# Nanobody designs against a Chloroflexota ribonuclease P protein component

Target sequence: MERKKRLNRTTDIQRVRQKGKSFPHPLLVLIVLSGEDQPECQIGVIATKSIGGAVERNRAKRLIRVSVDEVINTIRPDVKALIIARKPIVQADVSEVSAALHLMIHKAKICI

Starting nanobody, numbered sequentially along the chain: QVQLQESGGGLVQAGGSLRLSCAASGNISSILAMGWYRQAPGKEREFVASIDSDGDTNYADSVKGRFTISRDNAKNTVYLQMNSLKPEDTAVYYCAVVVPGASYPYALIRYWGQGTQVTVSS

In silico complex, binder last:
């Protein structure tokens, strides 16, 4: 995932959590905030200790980032989004994570 | 498959107006979103405006208040009214349309037009 498209500032993450619209799935939650003044969309990936240890968290982030890269060029630039891993993701393969993420992105109506 | 035909580009003086049109034709069951991108020489293609199936619009900050996107669902056509044009708006403008893919909602298909040149002289 390209550096310019990473949502990593704490204040931006907090604002998306507080004001964004949630799209839940058993494997992950997508939170979307539209109307942002920015040249590129910004996507953050979060895996908390609630899903497992460092190995499990790093794998979850990797699967989510690979899945995001498949569609990121269709996401509108005015979008800030967070993707939060949920515990069942530790048992999922990349195709299951990709299907889950694509479904939530399309339900959020953020592609053009 | 879907074909897109842009029209309405041209040469205009700064402060002037143009209206772009993009008509979608072919095997279309529904259109989920329509919009415009632009690409100036030596730059990456950038988002301009979009309108979704609910009629919700989104604009790049550089065009807010000057450009207005609209659609005519009966004609499968999207329009971009460009007012108060600046030399910085000079670019090739591309229509984009998103339709359901075979495994919708898991897949979408995006189609691009061939582009129409907009040139704003000072």
């Amino acid at each position: 995932m390209e550096r310019k498209k990473r949502l990593n500032r704490t204040t931006d993450i907090q604002r998306v959590r507080q004001k964004g619209k949630s799209f839940p799935h058993p494997l992950l939650v997508l939170i979307v905030l539209s109307g942002e003044d920015q040249p590129e969309c910004q996507i953050g990936v979060i895996a908390t200790k609630s899903i497992g240890g460092a190995v499990e968290r790093n794998r979850a982030k990797r699967l989510i980032r690979v899945s995001v890269d498949e569609v990121i060029n269709t996401i509108r630039p005015d979008v800030k989004a967070l993707i939060i891993a949920r515990k069942p993701i530790v048992q999922a393969d990349v195709s299951e994570v990709s299907a889950a993420l694509h479904l939530m992105i399309h339900k959020a109506k953020i592609c053009i | 498959q879907v074909q897109l035909q842009e029209s309405g580009g041209g040469l205009v003086q700064a402060g002037g107006s143009l209206r772009l049109s993009c008509a979608a034709s072919g095997n279309i069951s529904s259109i989920l979103a329509m919009g415009w991108y632009r690409q100036a020489p030596g730059k990456e293609r950038e988002f301009v405006a979009s309108i979704d199936s609910d009629g919700d619009t989104n604009y790049a900050d550089s065009v807010k208040g000057r450009f207005t996107i609209s659609r005519d669902n009966a004609k499968n056509t999207v329009y971009l009214q460009m007012n108060s044009l600046k030399p910085e708006d000079t670019a090739v403008y591309y229509c984009a349309v998103v339709v359901p893919g075979a495994s919708y909602p898991y897949a979408l298909i995006r189609y691009w037009g061939q582009g129409t040149q907009v040139t704003v002289s000072s």

All structures and effects on binding described here came from computational prediction, not from laboratory measurement.

## D54E

With D54E, predicted binding deteriorated sharply against the starting design, the first incumbent. The binder's Asp54, in CDR2, had formed a salt bridge with target Lys109. Glutamate kept the charge but added a carbon, and the complex could no longer be modelled reliably, suggesting that reach mattered here.

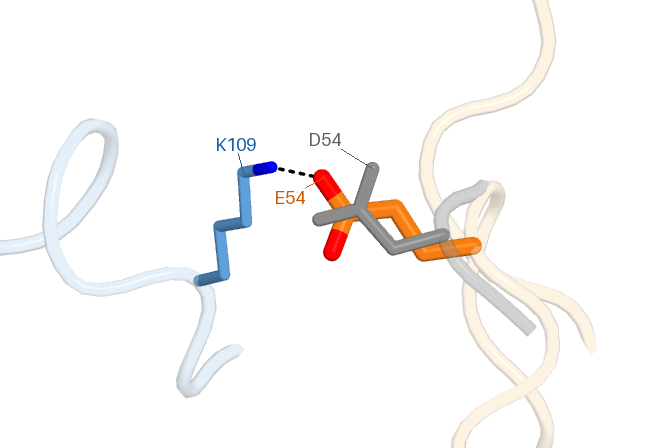
D54E beside target Lys109, with the old side chain gray, the new one orange and target residues blue, as in all close-ups. Throughout, dashed lines are the polar contacts of just the one model drawn; a bond that most other predictions lack is treated as absent in the text.

## S50I and D52A

S50I with D52A was likely a major setback. In CDR2, Ser50 had rested against target Ile112, and Asp52 had grazed target Lys109. The variant had no dependable placement. Crowding by isoleucine or loss of a negative charge near the lysine could have been responsible.

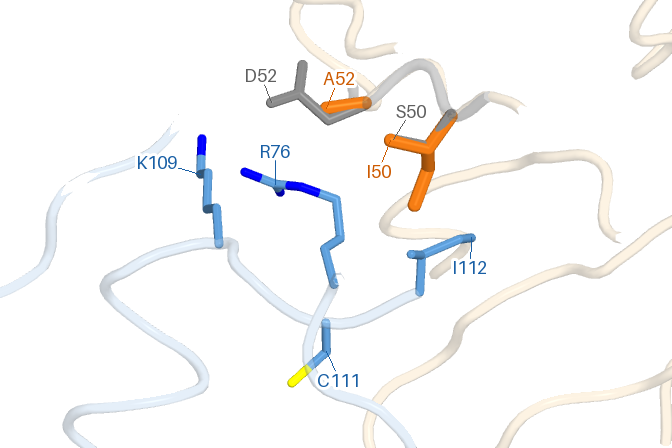
S50I and D52A overlaid on the earlier pose, with target Arg76, Lys109, Cys111 and Ile112.

## A96G and L108R

When A96G and L108R were applied, predicted contact with the target weakened greatly. In CDR3, Ala96 had brushed target Ile112, while Leu108 had packed against target His106 and Cys111. No credible complex emerged. Burying arginine's charge may have been costly, but glycine could also have loosened the loop's base.

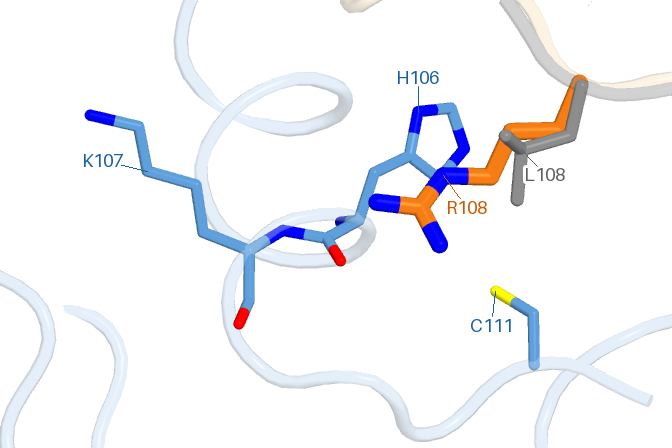
L108R overlaid on the earlier pose, with target His106, Lys107 and Cys111.

## D54Q

D54Q was predicted to be strongly unfavorable. Neutral glutamine could not reproduce the salt bridge from Asp54 to target Lys109, and the binder's placement became uncertain. Since glutamate had also failed, the position appeared to need aspartate's short reach, possibly along with its charge.

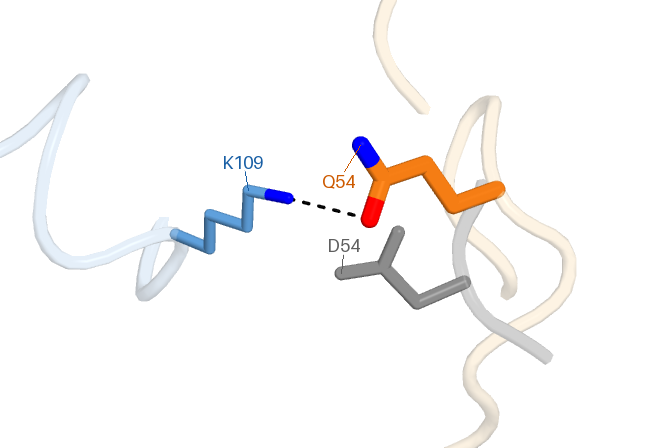
D54Q beside target Lys109.

## A33V and V98S

Once A33V and V98S were made, the modelled interaction was severely undermined. Ala33 in CDR1 had lain at the edge of target Cys111 and Ile112, and Val98 in CDR3 had packed against that isoleucine. No trustworthy pose remained to show whether added bulk or lost hydrophobic surface mattered more.

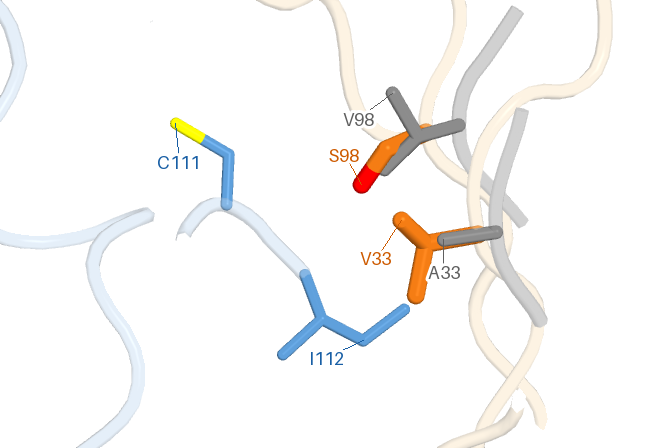
A33V and V98S overlaid on the earlier pose, with target Cys111 and Ile112.

## R110A

With R110A, predicted binding fell far below the incumbent's. Arg110 in CDR3 had hydrogen-bonded to the backbone of target Asn73 and Ile112 and packed against target Thr74 and Ile112. Alanine offered neither the reach nor the side-chain donors, which probably explained why the complex became unreliable.

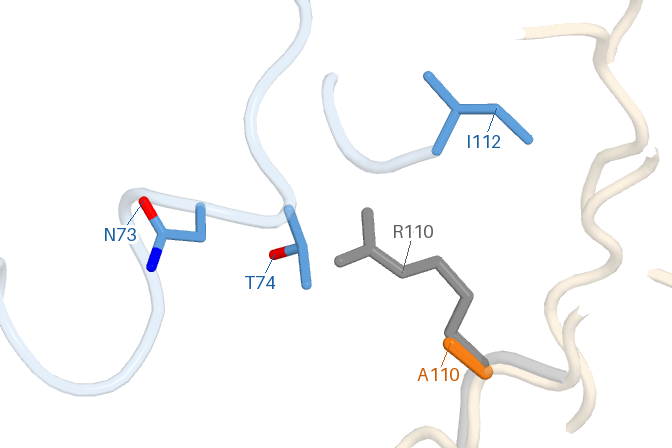
R110A overlaid on the earlier pose, with target Asn73, Thr74 and Ile112.

## Y106L and R110K

Y106L with R110K was likely a large step backward, and left the pose uncertain. In CDR3, Tyr106 had lain against Ala99 and Leu103 of a target helix, and Arg110 had bonded to the target backbone. Leucine lacked the broad ring, and lysine kept the charge without arginine's branched array of donors. Either loss might have sufficed.

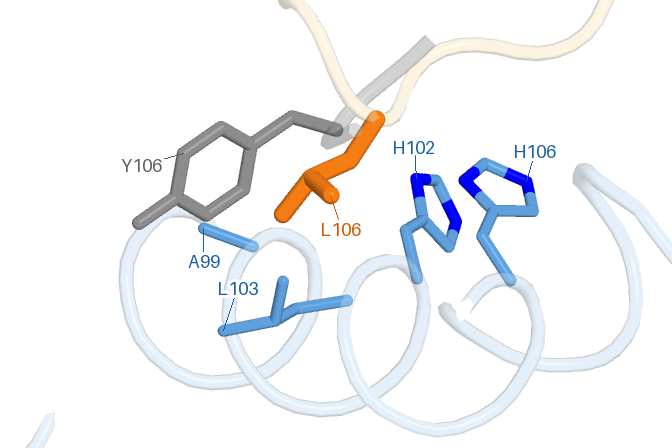
Y106L overlaid on the earlier pose, with target Ala99, His102, Leu103 and His106.

## N58L

When N58L was applied, the expected interaction weakened markedly. Asn58 in CDR2 had packed against target Arg76, and with leucine no convincing arrangement was found. A purely hydrophobic side chain may have been a poor neighbor for that charged residue.

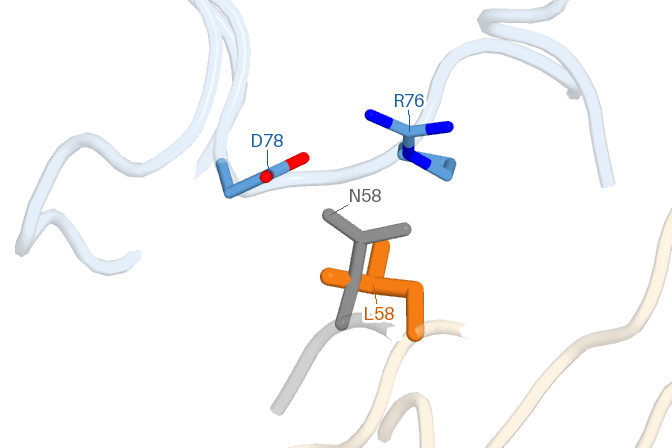
N58L with target Arg76 and Asp78.

## G35D and S50N

G35D with S50N was highly unfavorable in the prediction. Gly35 in CDR1 had just reached target Ile112, and Ser50 had packed against it. The variant could not be placed with confidence. Both replacements were larger and one was charged, so they plausibly crowded the space around this nonpolar side chain.

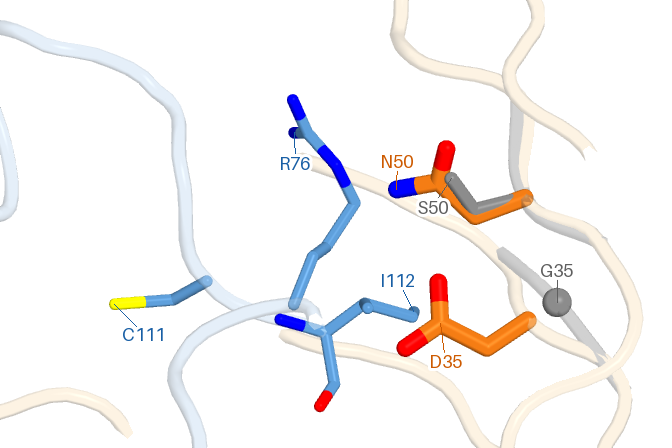
S50N and G35D overlaid on the earlier pose, with target Arg76, Cys111 and Ile112.

## Y104R

Once Y104R was made, the modelled interaction was greatly strengthened, and this design became the incumbent. Tyr104 in CDR3 had made no consistent contact, whereas arginine formed a salt bridge with Glu70 on a target helix.

The surrounding interface shifted too. The binder's Asp56 gained packing against target Lys109, Val98 reached target Thr74, and the Tyr106 backbone bonded to target His102. Target His106 lost its hydrogen bond to the binder's Pro105 backbone and its packing with Leu108. The new charge pair probably anchored CDR3 in a better position.

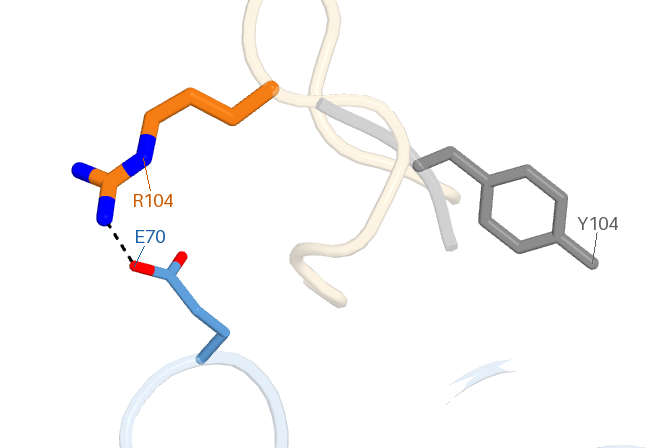
Y104R with target Glu70, the old binder overlaid on the new pose.

## L108M

With L108M, predicted binding improved over the incumbent, and the mutation was kept alongside Y104R. Leu108 had by then been packing against target Val71, Thr74, His102 and Cys111, with a backbone-to-backbone hydrogen bond to target Glu70. Methionine preserved all of these and also reached target Ile105. Its longer, flexible chain seemed to fill this largely nonpolar site more completely.

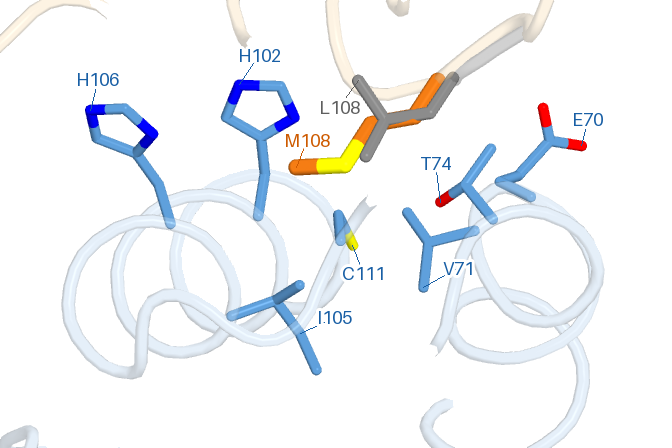
L108M among target Glu70, Val71, Thr74, His102, Ile105, His106 and Cys111.

## A33S and N58S

A33S with N58S was likely an improvement, and both were carried forward. Where Ala33 had made only glancing contact, serine hydrogen-bonded to the backbone of target Cys111. Asn58 had packed against target Arg76 and bonded to the backbone of target Lys109, but Ser58 merely skimmed both.

Elsewhere, the binder's Asp54 gained a hydrogen bond to target His106 and Arg110 gained one to the target Thr74 backbone, while Ala107 lost its packing against target Glu70. The new hydroxyl at position 33 was an appealing explanation, but neither mutation was tested alone.

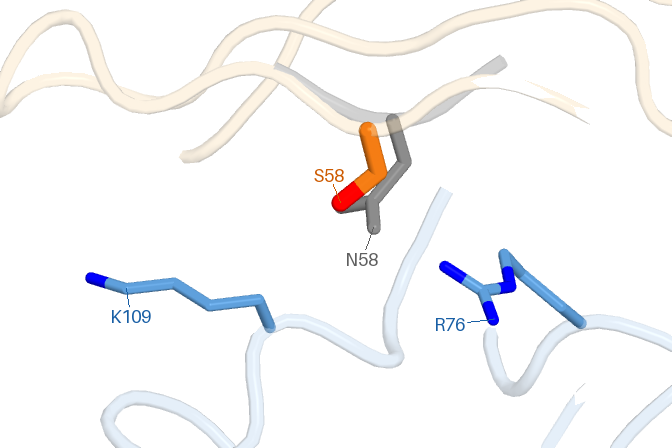
N58S with target Arg76 and Lys109.

## I109R

When I109R was applied, predicted binding persisted essentially unchanged, and the incumbent stayed. Isoleucine and arginine at this CDR3 position both only brushed target Thr74. The binder's Arg104 gained packing against target Glu70, to no clear benefit. Position 109 appeared too peripheral for this swap to matter.

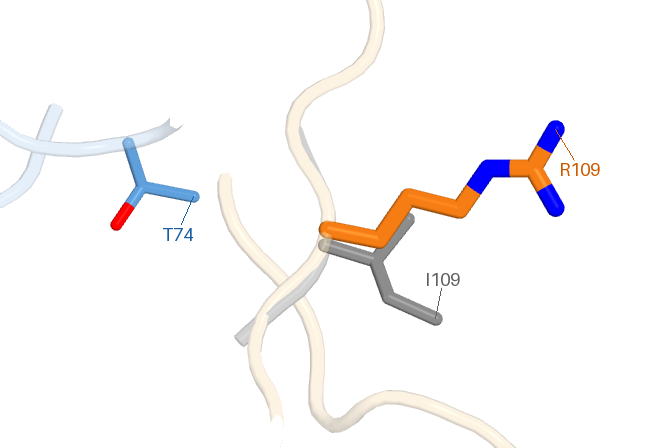
I109R beside target Thr74.

## G35Y and S53I

G35Y with S53I was computed to be very unfavorable, yielding no reliable complex. Gly35 had bordered target Ile112, and Ser53 in CDR2 had lightly touched target His106. A tyrosine ring could have taken space that the target needed, although the bulkier residue at 53 may have contributed.

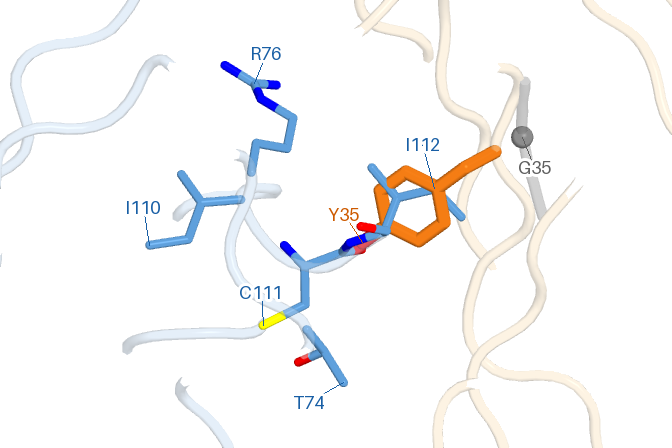
G35Y overlaid on the earlier pose, with target Thr74, Arg76, Ile110, Cys111 and Ile112.

## G35E and S50N

Once G35E and S50N were made, the predicted interaction was badly undermined, and the pose was again doubtful. Gly35 and Ser50 had both flanked target Ile112. Every design enlarging either residue had fared poorly, consistent with a tight pocket, though each had carried a second mutation.

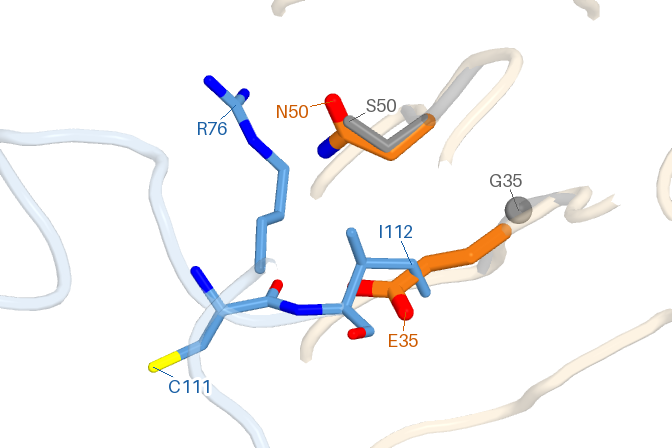
S50N and G35E overlaid on the earlier pose, with target Arg76, Cys111 and Ile112.

## R110V

With R110V, predicted binding deteriorated steeply. Arg110 had bonded to the backbone of target Asn73, Thr74 and Ile112, whereas valine hardly reached them. The binder's Tyr37 lost its hydrogen bond to the target Ile112 backbone, and Phe47 lost its packing against that residue.

The binder's Ser33 switched its bond from the target Cys111 backbone to that of Ile112, and Trp112 gained packing on the isoleucine, but these did not compensate. Together with the alanine and lysine designs, this suggested that arginine's long, multiply bonding side chain held the region in place.

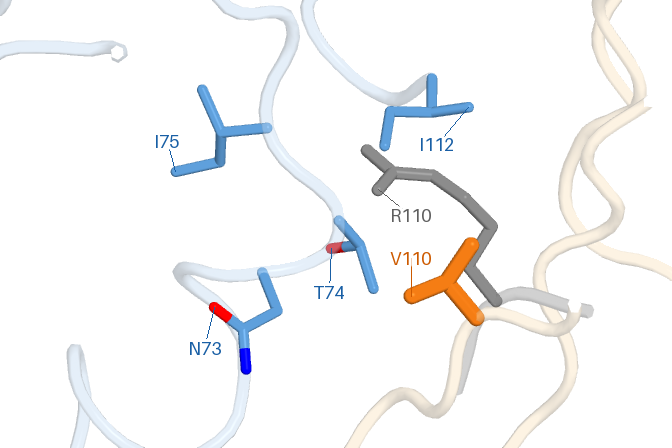
R110V with target Asn73, Thr74, Ile75 and Ile112.

## Y106A

Y106A was likely a severe setback. Tyr106 had covered target Ser98, Ala99 and His102, and its backbone had bonded to that histidine. Alanine retained only a faint touch on His102. The ring therefore seemed both to cover the helix and to position the loop's backbone.

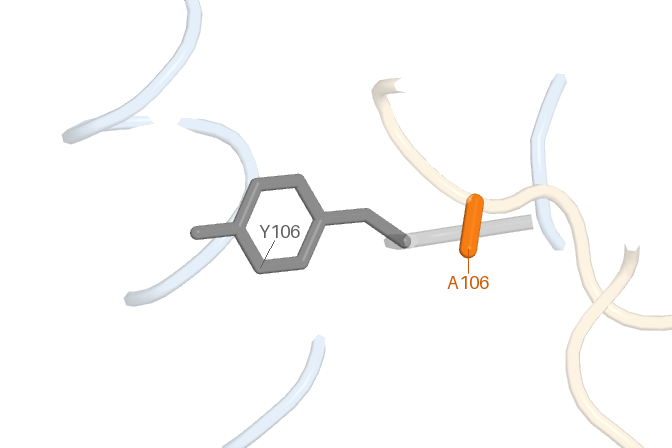
Y106A, with the old binder overlaid on the new pose and no target residue near enough to draw.

## S33P and I109P

When S33P and I109P were applied, modelled contact weakened drastically, leaving no dependable pose. Proline removed the Ser33 hydroxyl that had bonded to the target Cys111 backbone. Ile109 had only grazed target Thr74, but proline there could have distorted CDR3, so the cause remained open.

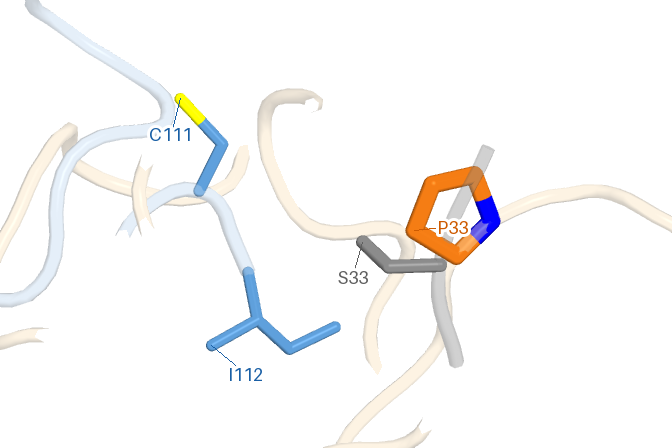
S33P overlaid on the earlier pose, with target Cys111 and Ile112.

## A107G

A107G was predicted to be strongly unfavorable. Ala107 in CDR3 had made slight contact with target Glu70, and glycine made no consistent contact. The neighboring Met108 also lost its packing against target His102. These small changes hardly explained so large a drop, and added loop flexibility may have contributed.

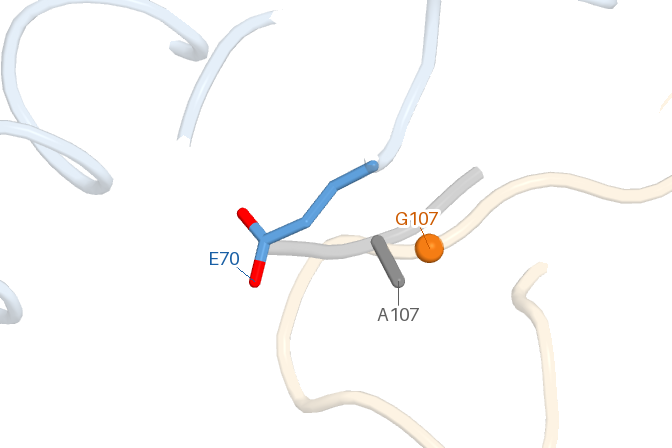
A107G beside target Glu70.

## The final design

The best design overall carried A33S, N58S, Y104R and L108M. It had a confidently modelled interface and was predicted to bind far better than the starting nanobody.

Final sequence: QVQLQESGGGLVQAGGSLRLSCAASGNISSILSMGWYRQAPGKEREFVASIDSDGDTSYADSVKGRFTISRDNAKNTVYLQMNSLKPEDTAVYYCAVVVPGASRPYAMIRYWGQGTQVTVSS

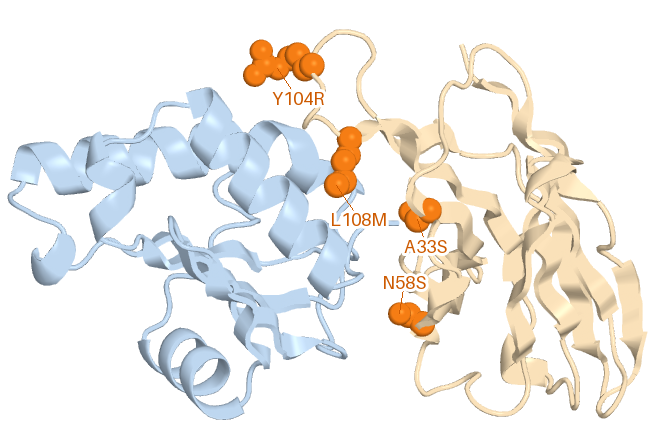
The final complex, with the target pale blue, the binder pale orange and the side chains that differ from the start as orange spheres.

## What this target wants from a binder

The predictions favored a close fit around target Ile112, the last residue of the sequence shown. The binder enclosed it with Tyr37, Phe47, Ser50, Ala96, Val98 and Arg110. Arginine was the preferred residue at 110, bonding to the target backbone, and Ser33 added a bond to the backbone of target Cys111.

Along the target's helices, the predictions favored a positive charge at binder position 104 for target Glu70, tyrosine at 106 over target Ser98, Ala99 and His102, and a long, flexible nonpolar chain at 108 reaching target Ile105. Target Lys109 was met by salt bridges from the binder's Asp52, Asp54 and Asp56, with aspartate preferred at 54 over its longer relatives.

The predictions argued against shortening Arg110, removing the Tyr106 ring, and placing glycine at 107 or leucine at 58. Larger residues at 35 and 50, prolines at 33 and 109, and arginine at 108 also looked risky, although that evidence came only from paired mutations.